Designing a nanobody against an Escherichia NleG effector

The target is a T3SS effector of the NleG family from Escherichia, possibly a single domain of it: ENMELLSNYQLEELLDKIEVCAFNVEHAQLQVPESLRTCPVTLCEPEDGVFMRNSMNSNVCMLYDKMALIYLVKARAAHPLSRESIAVSMIVGRDNCAFDSDRGNFVLKN

The starting nanobody, numbered sequentially rather than by an antibody scheme: EVQLVESGGGVVQPGRSLRLSCAASGFTISDYMMHWVRQAPGKGLEWIGNILFGGVKFYNPSLKSLVTISRDDSTNTLYLQMNSLRAEDTAIYYCAKAAPFSGGGYRADLLDYWGKGTLVTVSS

Modelled complex:
């Protein structure tokens, strides 16, 4: 009862965060290698993309296809890289990640 | 050592079905995201789909109605079922294993091991 309510709230919070953080990849004009514009799940460049942290303890993000991420969250699937439960804090806004050429990855900004 | 060996390719008439196998050794396929990819003559790589370690599957939208990916954990084997084959499905078909995750992120390829592929020729 209370657990069901919290679970549904957490799902809705995740879905809302994905919608808020999603962006059009072509419009963003990401100046990065092709592999970093490729979703690690669909292996394609997303039309609408979302940054997600690689794990709860990582400041490194990857670009995911929005619809694939929505599907994973709705299916209550584990994070495809870390196997953790997908948490709201893992979903990151476009303006909160930047390409770090020294590390070769997208990283959270301060 | 990690190995992936595809089989089941050959010459097949249009409209027929074919099942490809990918026998894995050196790791447990249910522990990783596993992919099928193909390359038609003179063209680039085309992703077909995958199966995640939890059993969730994703497919290339242009191929979704024609293919099914499955896994047999008891034989450590990945499968690709293809239906209603067409001449444009002629390609070398590869299975591939997702690279291991370290948590810190790397500039590595997303797929770290590939089989040698199996050739499917759809010919009338």

All structures and outcomes here are computed predictions, and none is confirmed by experiment.

Step 1. In the binder, His35 rests against target Leu43, Phe53 lies on target Pro80 and Arg83, and Arg107 has no consistent partner. What happens to predicted binding when the binder carries H35I, F53Q and R107L? Result: It probably deteriorates sharply, and the starting design remains the current lead. The complex cannot be modelled reliably, so no single replacement can be blamed.

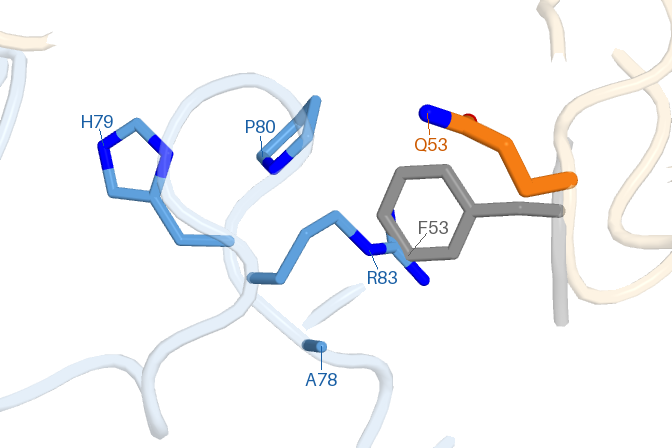
F53Q is shown near target Pro80 and Arg83, with the old side chain gray, the new one orange and target residues blue. Each close-up shows one of several predicted models, with close polar atoms joined by dashes; the discussion ignores those that don't recur across predictions.

Step 2. In CDR2, binder Asn50 hydrogen-bonds to the backbone of target Val41, while Phe53 meets target Pro80 and Arg83. Hypothetically, would N50W with F53Y make binding worse or better? Result: Far worse, by prediction, and both are dropped. No dependable binding mode emerges. Bulky tryptophan may not fit where a small amide reaches the target backbone, though the tyrosine could also contribute.

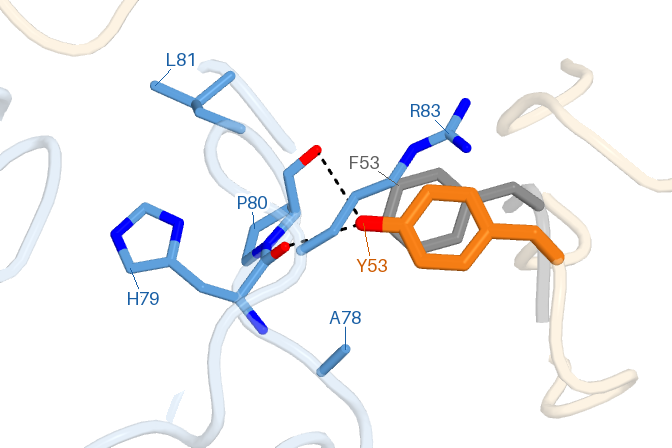
F53Y is shown near target Pro80, Leu81 and Arg83.

Step 3. In CDR1, binder Asp31 has a backbone hydrogen bond with target Arg83, and His35 contacts target Leu43. How does predicted affinity change with D31G and H35I? Result: It falls, and the current lead stands. Gly31 keeps the hydrogen bond, but Ile35 only grazes target Leu43. Although CDR2 gains contacts, binder Leu110 and Leu111 both leave target Leu43, and Leu110 also leaves target Pro40. His35 may therefore help seat these leucines.

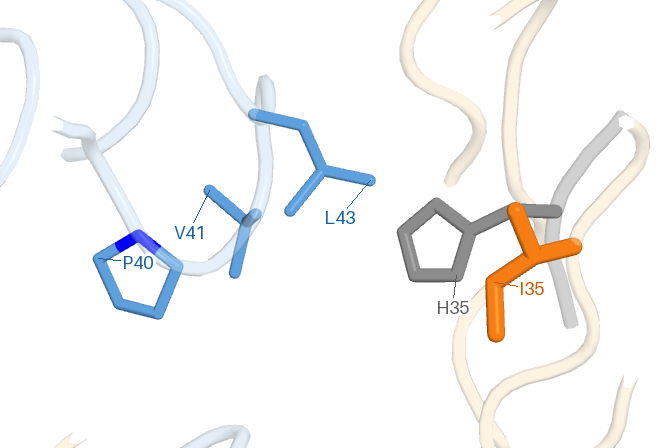
H35I is shown near target Pro40, Val41 and Leu43.

Step 4. In CDR3, binder Gly104 brushes target Val60 and Arg103, and Tyr106 just reaches target Asn105. Following G104D and Y106L, how does the binder compare with the current lead? Result: It is predicted to bind better, and both replacements carry forward. Asp104 forms a salt bridge with target Arg103, while Leu106 settles against target Arg103 and Asn105. Charge pairing and closer packing plausibly both help, but their shares cannot be separated.

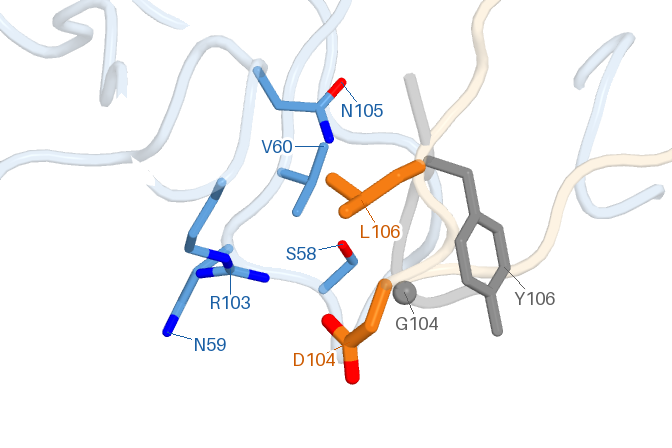
G104D and Y106L are shown near target Val60, Arg103 and Asn105.

Step 5. Binder Tyr32 skims target Arg83, and Phe101 now sits against target Met62 and Leu81. Do Y32H and F101V affect predicted binding? Result: They do not appear to, and neither is kept. His32 still skims the arginine and Val101 retains both hydrophobic partners, although binder Met33 loses target Pro80. A smaller nonpolar side chain seems sufficient at position 101.

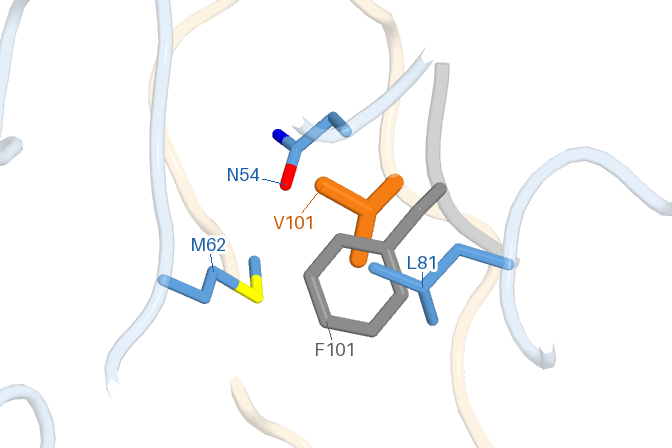
F101V is shown near target Asn54, Met62 and Leu81.

Step 6. Binder Phe58 nestles against target Val41 and the helix residues Ala68, Tyr71 and Leu72. Binder Asp104 pairs with target Arg103, and Gly105 lightly touches target Asn105. What is the verdict on F58W, D104Q and G105K? Result: Strongly detrimental in the prediction, so all are discarded. The binder has no trustworthy placement, which leaves the cause open. Tryptophan may crowd the helix, glutamine lacks the charge for a salt bridge, and lysine adds positive charge near a target arginine.

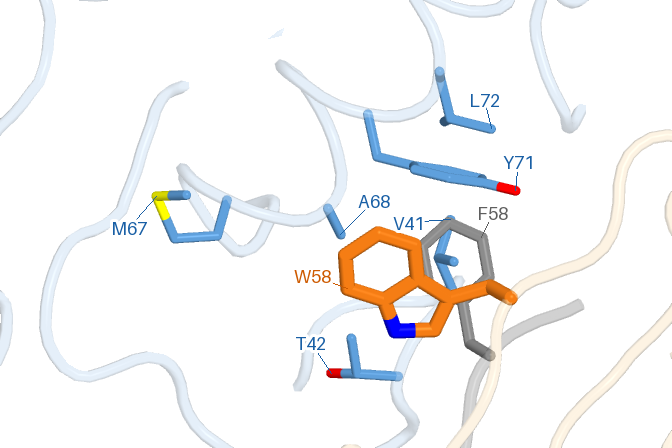
F58W is shown near target Val41, Ala68, Tyr71 and Leu72.

Step 7. Binder Phe53 covers target Pro80 and Arg83, and Phe101 contacts target Met62 and Leu81. What happens to predicted binding when the binder carries F53A and F101V? Result: It probably stays level, and the current lead is unchanged. Ala53 makes no lasting contact, and Val101 keeps only target Leu81. Neither ring appears essential, which suggests that a visible contact need not contribute much.

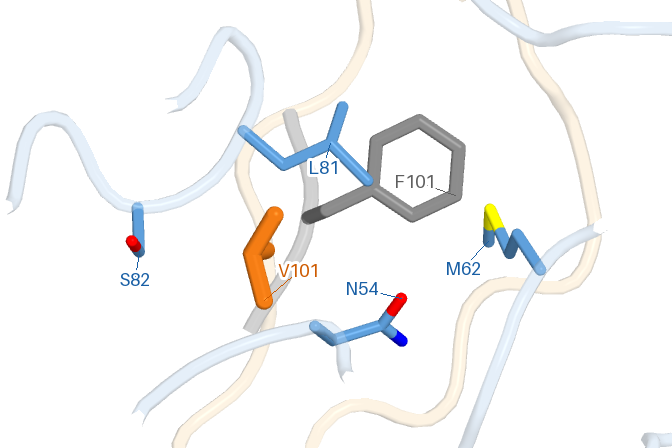
F101V is shown near target Met62, Leu81 and Ser82.

Step 8. Binder Leu106 leans on target Arg103 and Asn105, and Leu110 on target Thr38, Pro40 and Leu43. Hypothetically, would L106N with L110F make binding worse or better? Result: Neither, as modelled, and the pair is not adopted. Asn106 disengages, while Phe110 keeps the leucine's partners and adds target Met62. A loss and a gain may cancel, or both changes may matter little.

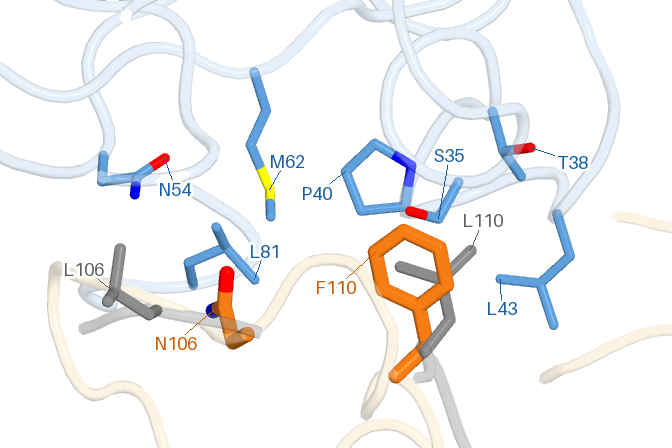
L110F and L106N are shown with target Thr38, Pro40, Leu43 and Met62.

Step 9. Binder Leu52 has glancing contact with target Leu72 and Pro80, and Phe53 rests on target Pro80 and Arg83. How does predicted affinity change with L52A and F53Y? Result: It falls steeply, and both are rejected. Ala52 has no stable partner, Tyr53 lies against target Ala78 and Arg83, and binder Asp31 loses a salt bridge that it makes to that arginine in the current lead. Leucine may support the shape of CDR2, or the added hydroxyl may displace the ring. Step 2 also includes F53Y, but neither step isolates it.

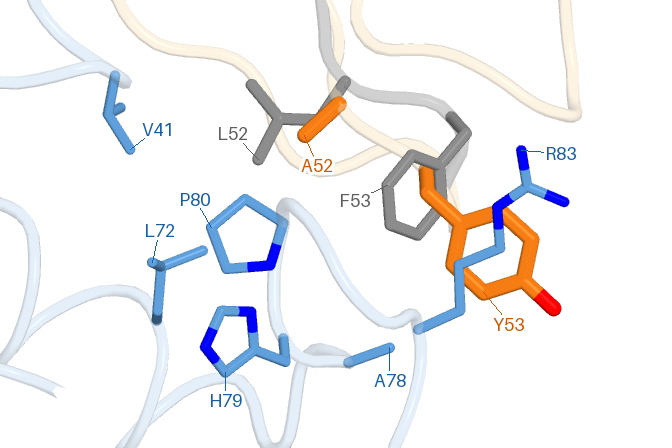
L52A and F53Y are shown near target Leu72, Ala78, Pro80 and Arg83.

Step 10. Binder Met33 contacts target Pro80, and Leu110 spans target Thr38, Pro40 and Leu43. Following M33L and L110P, how does the binder compare with the current lead? Result: It is expected to bind worse and is set aside. Leu33 only brushes target Pro40, and Pro110 holds just target Leu43. Proline's short reach and constrained backbone probably suit this patch poorly, though its effect is not isolated.

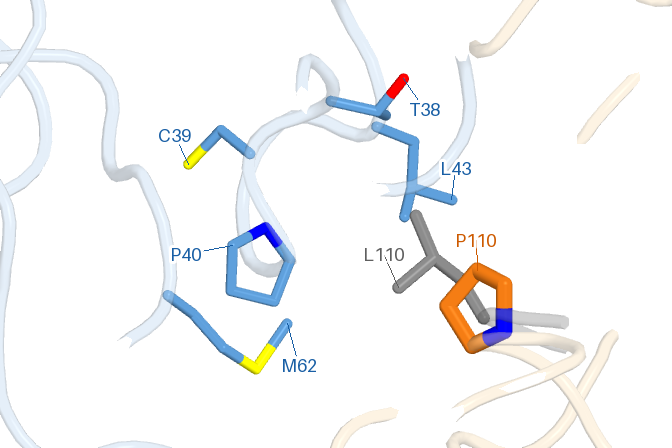
L110P is shown near target Thr38, Pro40 and Leu43.

Step 11. Binder His35 sits against target Leu43, and Asp104 pairs with target Arg103. Do H35Y and D104H affect predicted binding? Result: They seem to: it weakens greatly, and neither is kept. Tyr35 retains target Leu43 and adds a hydrogen bond to the backbone of target Pro40. However, His104 loses hold of the target, and the salt bridge from binder Asp31 to target Arg83 disappears. The lost charge pairs may outweigh the new bond, and the larger ring may shift the binder.

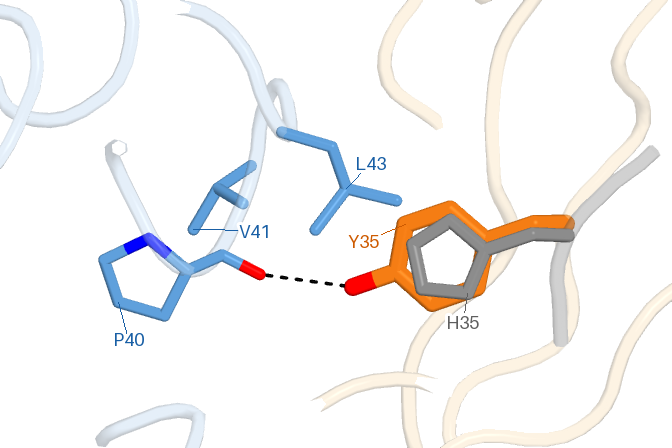
H35Y is shown near target Pro40, Val41 and Leu43.

Step 12. Binder Asn50 bonds to the backbone of target Val41, Phe53 meets target Pro80 and Arg83, and Arg107 grazes target Met62. What is the verdict on N50M, F53L and R107I? Result: Highly detrimental to computed binding, so the current lead stays. There is no reliable structure from which to read contacts. Methionine cannot reproduce the amide's hydrogen bond, and together with step 2 this points to Asn50 as important without proving it.

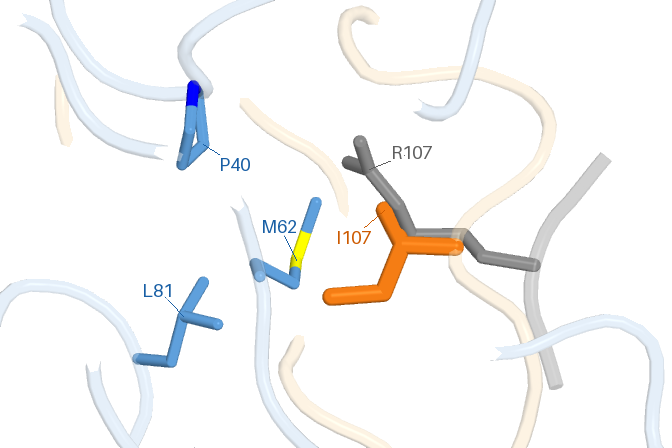
R107I is shown near target Pro40, Met62 and Leu81.

Step 13. Binder Leu110 lies across target Thr38, Pro40 and Leu43, and its neighbor Leu111 shares target Leu43. What happens to predicted binding when the binder carries L110Y and L111P? Result: It probably deteriorates, and both leucines stay. Pro111 still reaches target Leu43, but Tyr110 has no persistent contact, and binder Met33 loses target Pro80. Since phenylalanine fits at position 110 in step 8, the hydroxyl or the adjacent proline is a likelier cause than the ring itself.

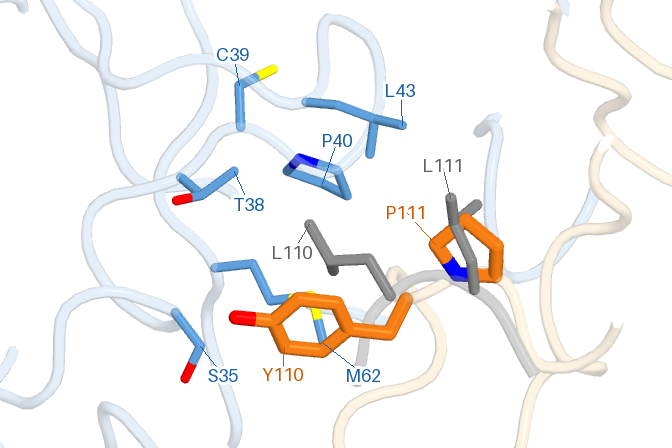
L110Y and L111P are shown near target Thr38, Pro40 and Leu43.

Step 14. Binder Gly103 makes a backbone hydrogen bond with target Ser58, and Arg107 scarcely reaches target Met62. Hypothetically, would G103A with R107V make binding worse or better? Result: Better, by prediction, and this design becomes the current lead. Ala103 preserves the bond, and Val107 presses against target Met62. Valine plausibly suits the nonpolar methionine better than charged arginine does, and alanine may stiffen the loop. Either could account for the gain.

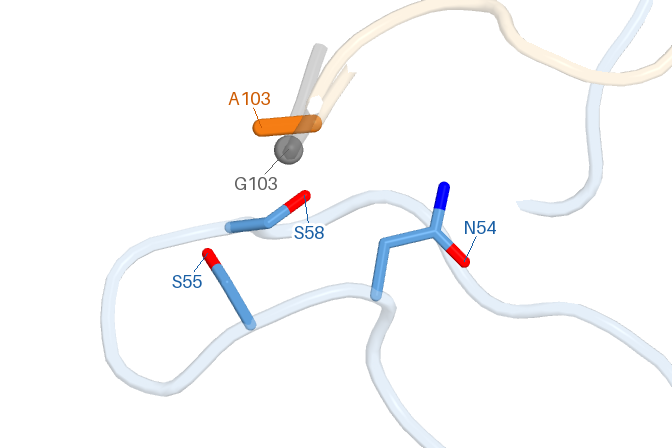
G103A is shown near target Asn54, Ser55 and Ser58.

Step 15. Binder Pro100 has no regular partner, while Leu110 contacts target Thr38, Pro40 and Leu43. How does predicted affinity change with P100R and L110P? Result: It falls, and neither carries forward. Arg100 finds no partner either, and Pro110 again keeps only target Leu43. The resemblance to step 10 strengthens the case against proline at 110, although removing Pro100 could also loosen CDR3.

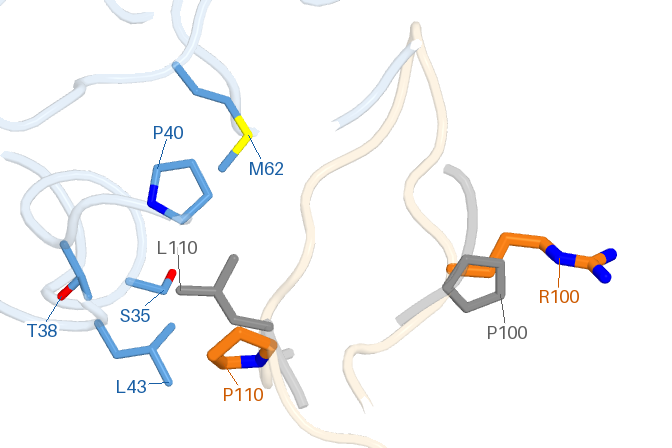
L110P and P100R are shown with target Thr38, Pro40 and Leu43.

Step 16. Binder Met33 now contacts target Val41 and Pro80, Phe58 lies against target Val41, Ala68, Tyr71 and Leu72, and Ala108 skims target Ser35. Following M33L, F58M and A108K, how does the binder compare with the current lead? Result: It is predicted to bind better, and all three are kept. Met58 retains the ring's partners, Leu33 only grazes target Pro40, and Lys108 has no stable contact. Binder Leu52 gains target Leu72, Val56 gains target Ala77, and Lys57 forms a backbone hydrogen bond with target Tyr71, while Ala103 loses its bond to target Ser58. Flexible methionine may let CDR2 settle closer to the helix, but the credit belongs to the combination.

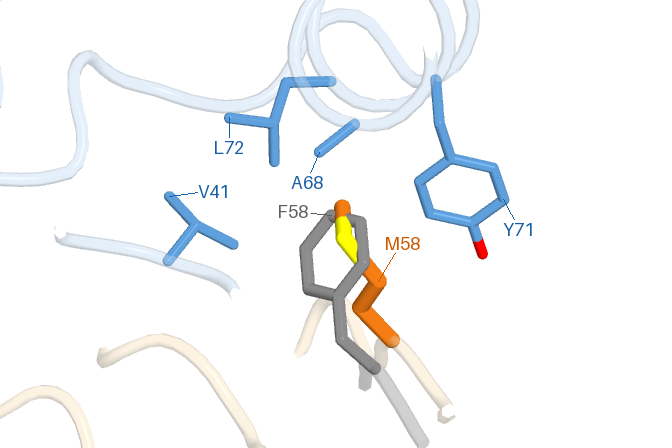
F58M is shown near target Val41, Ala68, Tyr71 and Leu72.

The best design overall carries M33L, F58M, G103A, G104D, Y106L, R107V and A108K. Its interface is modelled with confidence, and it is predicted to bind far better than the starting nanobody.

Its sequence: EVQLVESGGGVVQPGRSLRLSCAASGFTISDYLMHWVRQAPGKGLEWIGNILFGGVKMYNPSLKSLVTISRDDSTNTLYLQMNSLRAEDTAIYYCAKAAPFSADGLVKDLLDYWGKGTLVTVSS

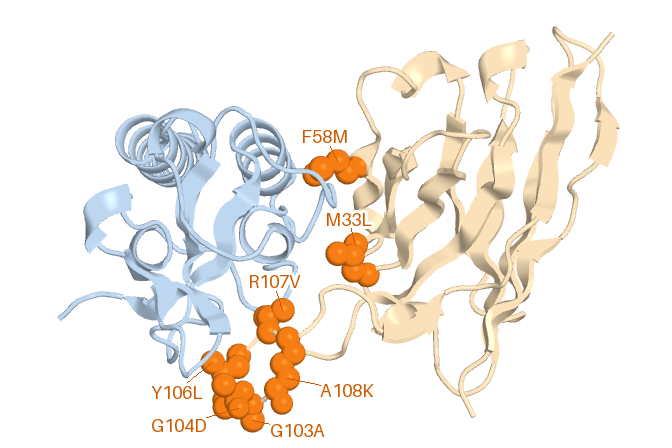
The whole final complex is shown with the target pale blue, the binder pale orange and side chains that differ from the start as orange spheres.

The predictions favor a binder that covers two largely nonpolar patches. On the target loop from Thr38 to Leu43, they favor binder His35, Trp47, Leu111 and a sizeable hydrophobic residue at 110, with Asn50 bonding to the target backbone. Around the target helix bearing Tyr71 and Leu72, they favor binder Leu52, Val56 and methionine or phenylalanine at 58. In CDR3, they favor an acidic residue at 104, although its salt bridge to target Arg103 is not among the final contacts, along with Leu106 beside that arginine and Val107 against target Met62. Binder positions 53 and 101 appear to tolerate small nonpolar side chains.

The predictions disfavor designs with proline at binder position 110 or 111, bulky residues at 50, isoleucine or tyrosine at 35, tyrosine at 53, tryptophan at 58, or glutamine or histidine at 104. Each of these is tested only alongside other replacements, so each warning remains an inference.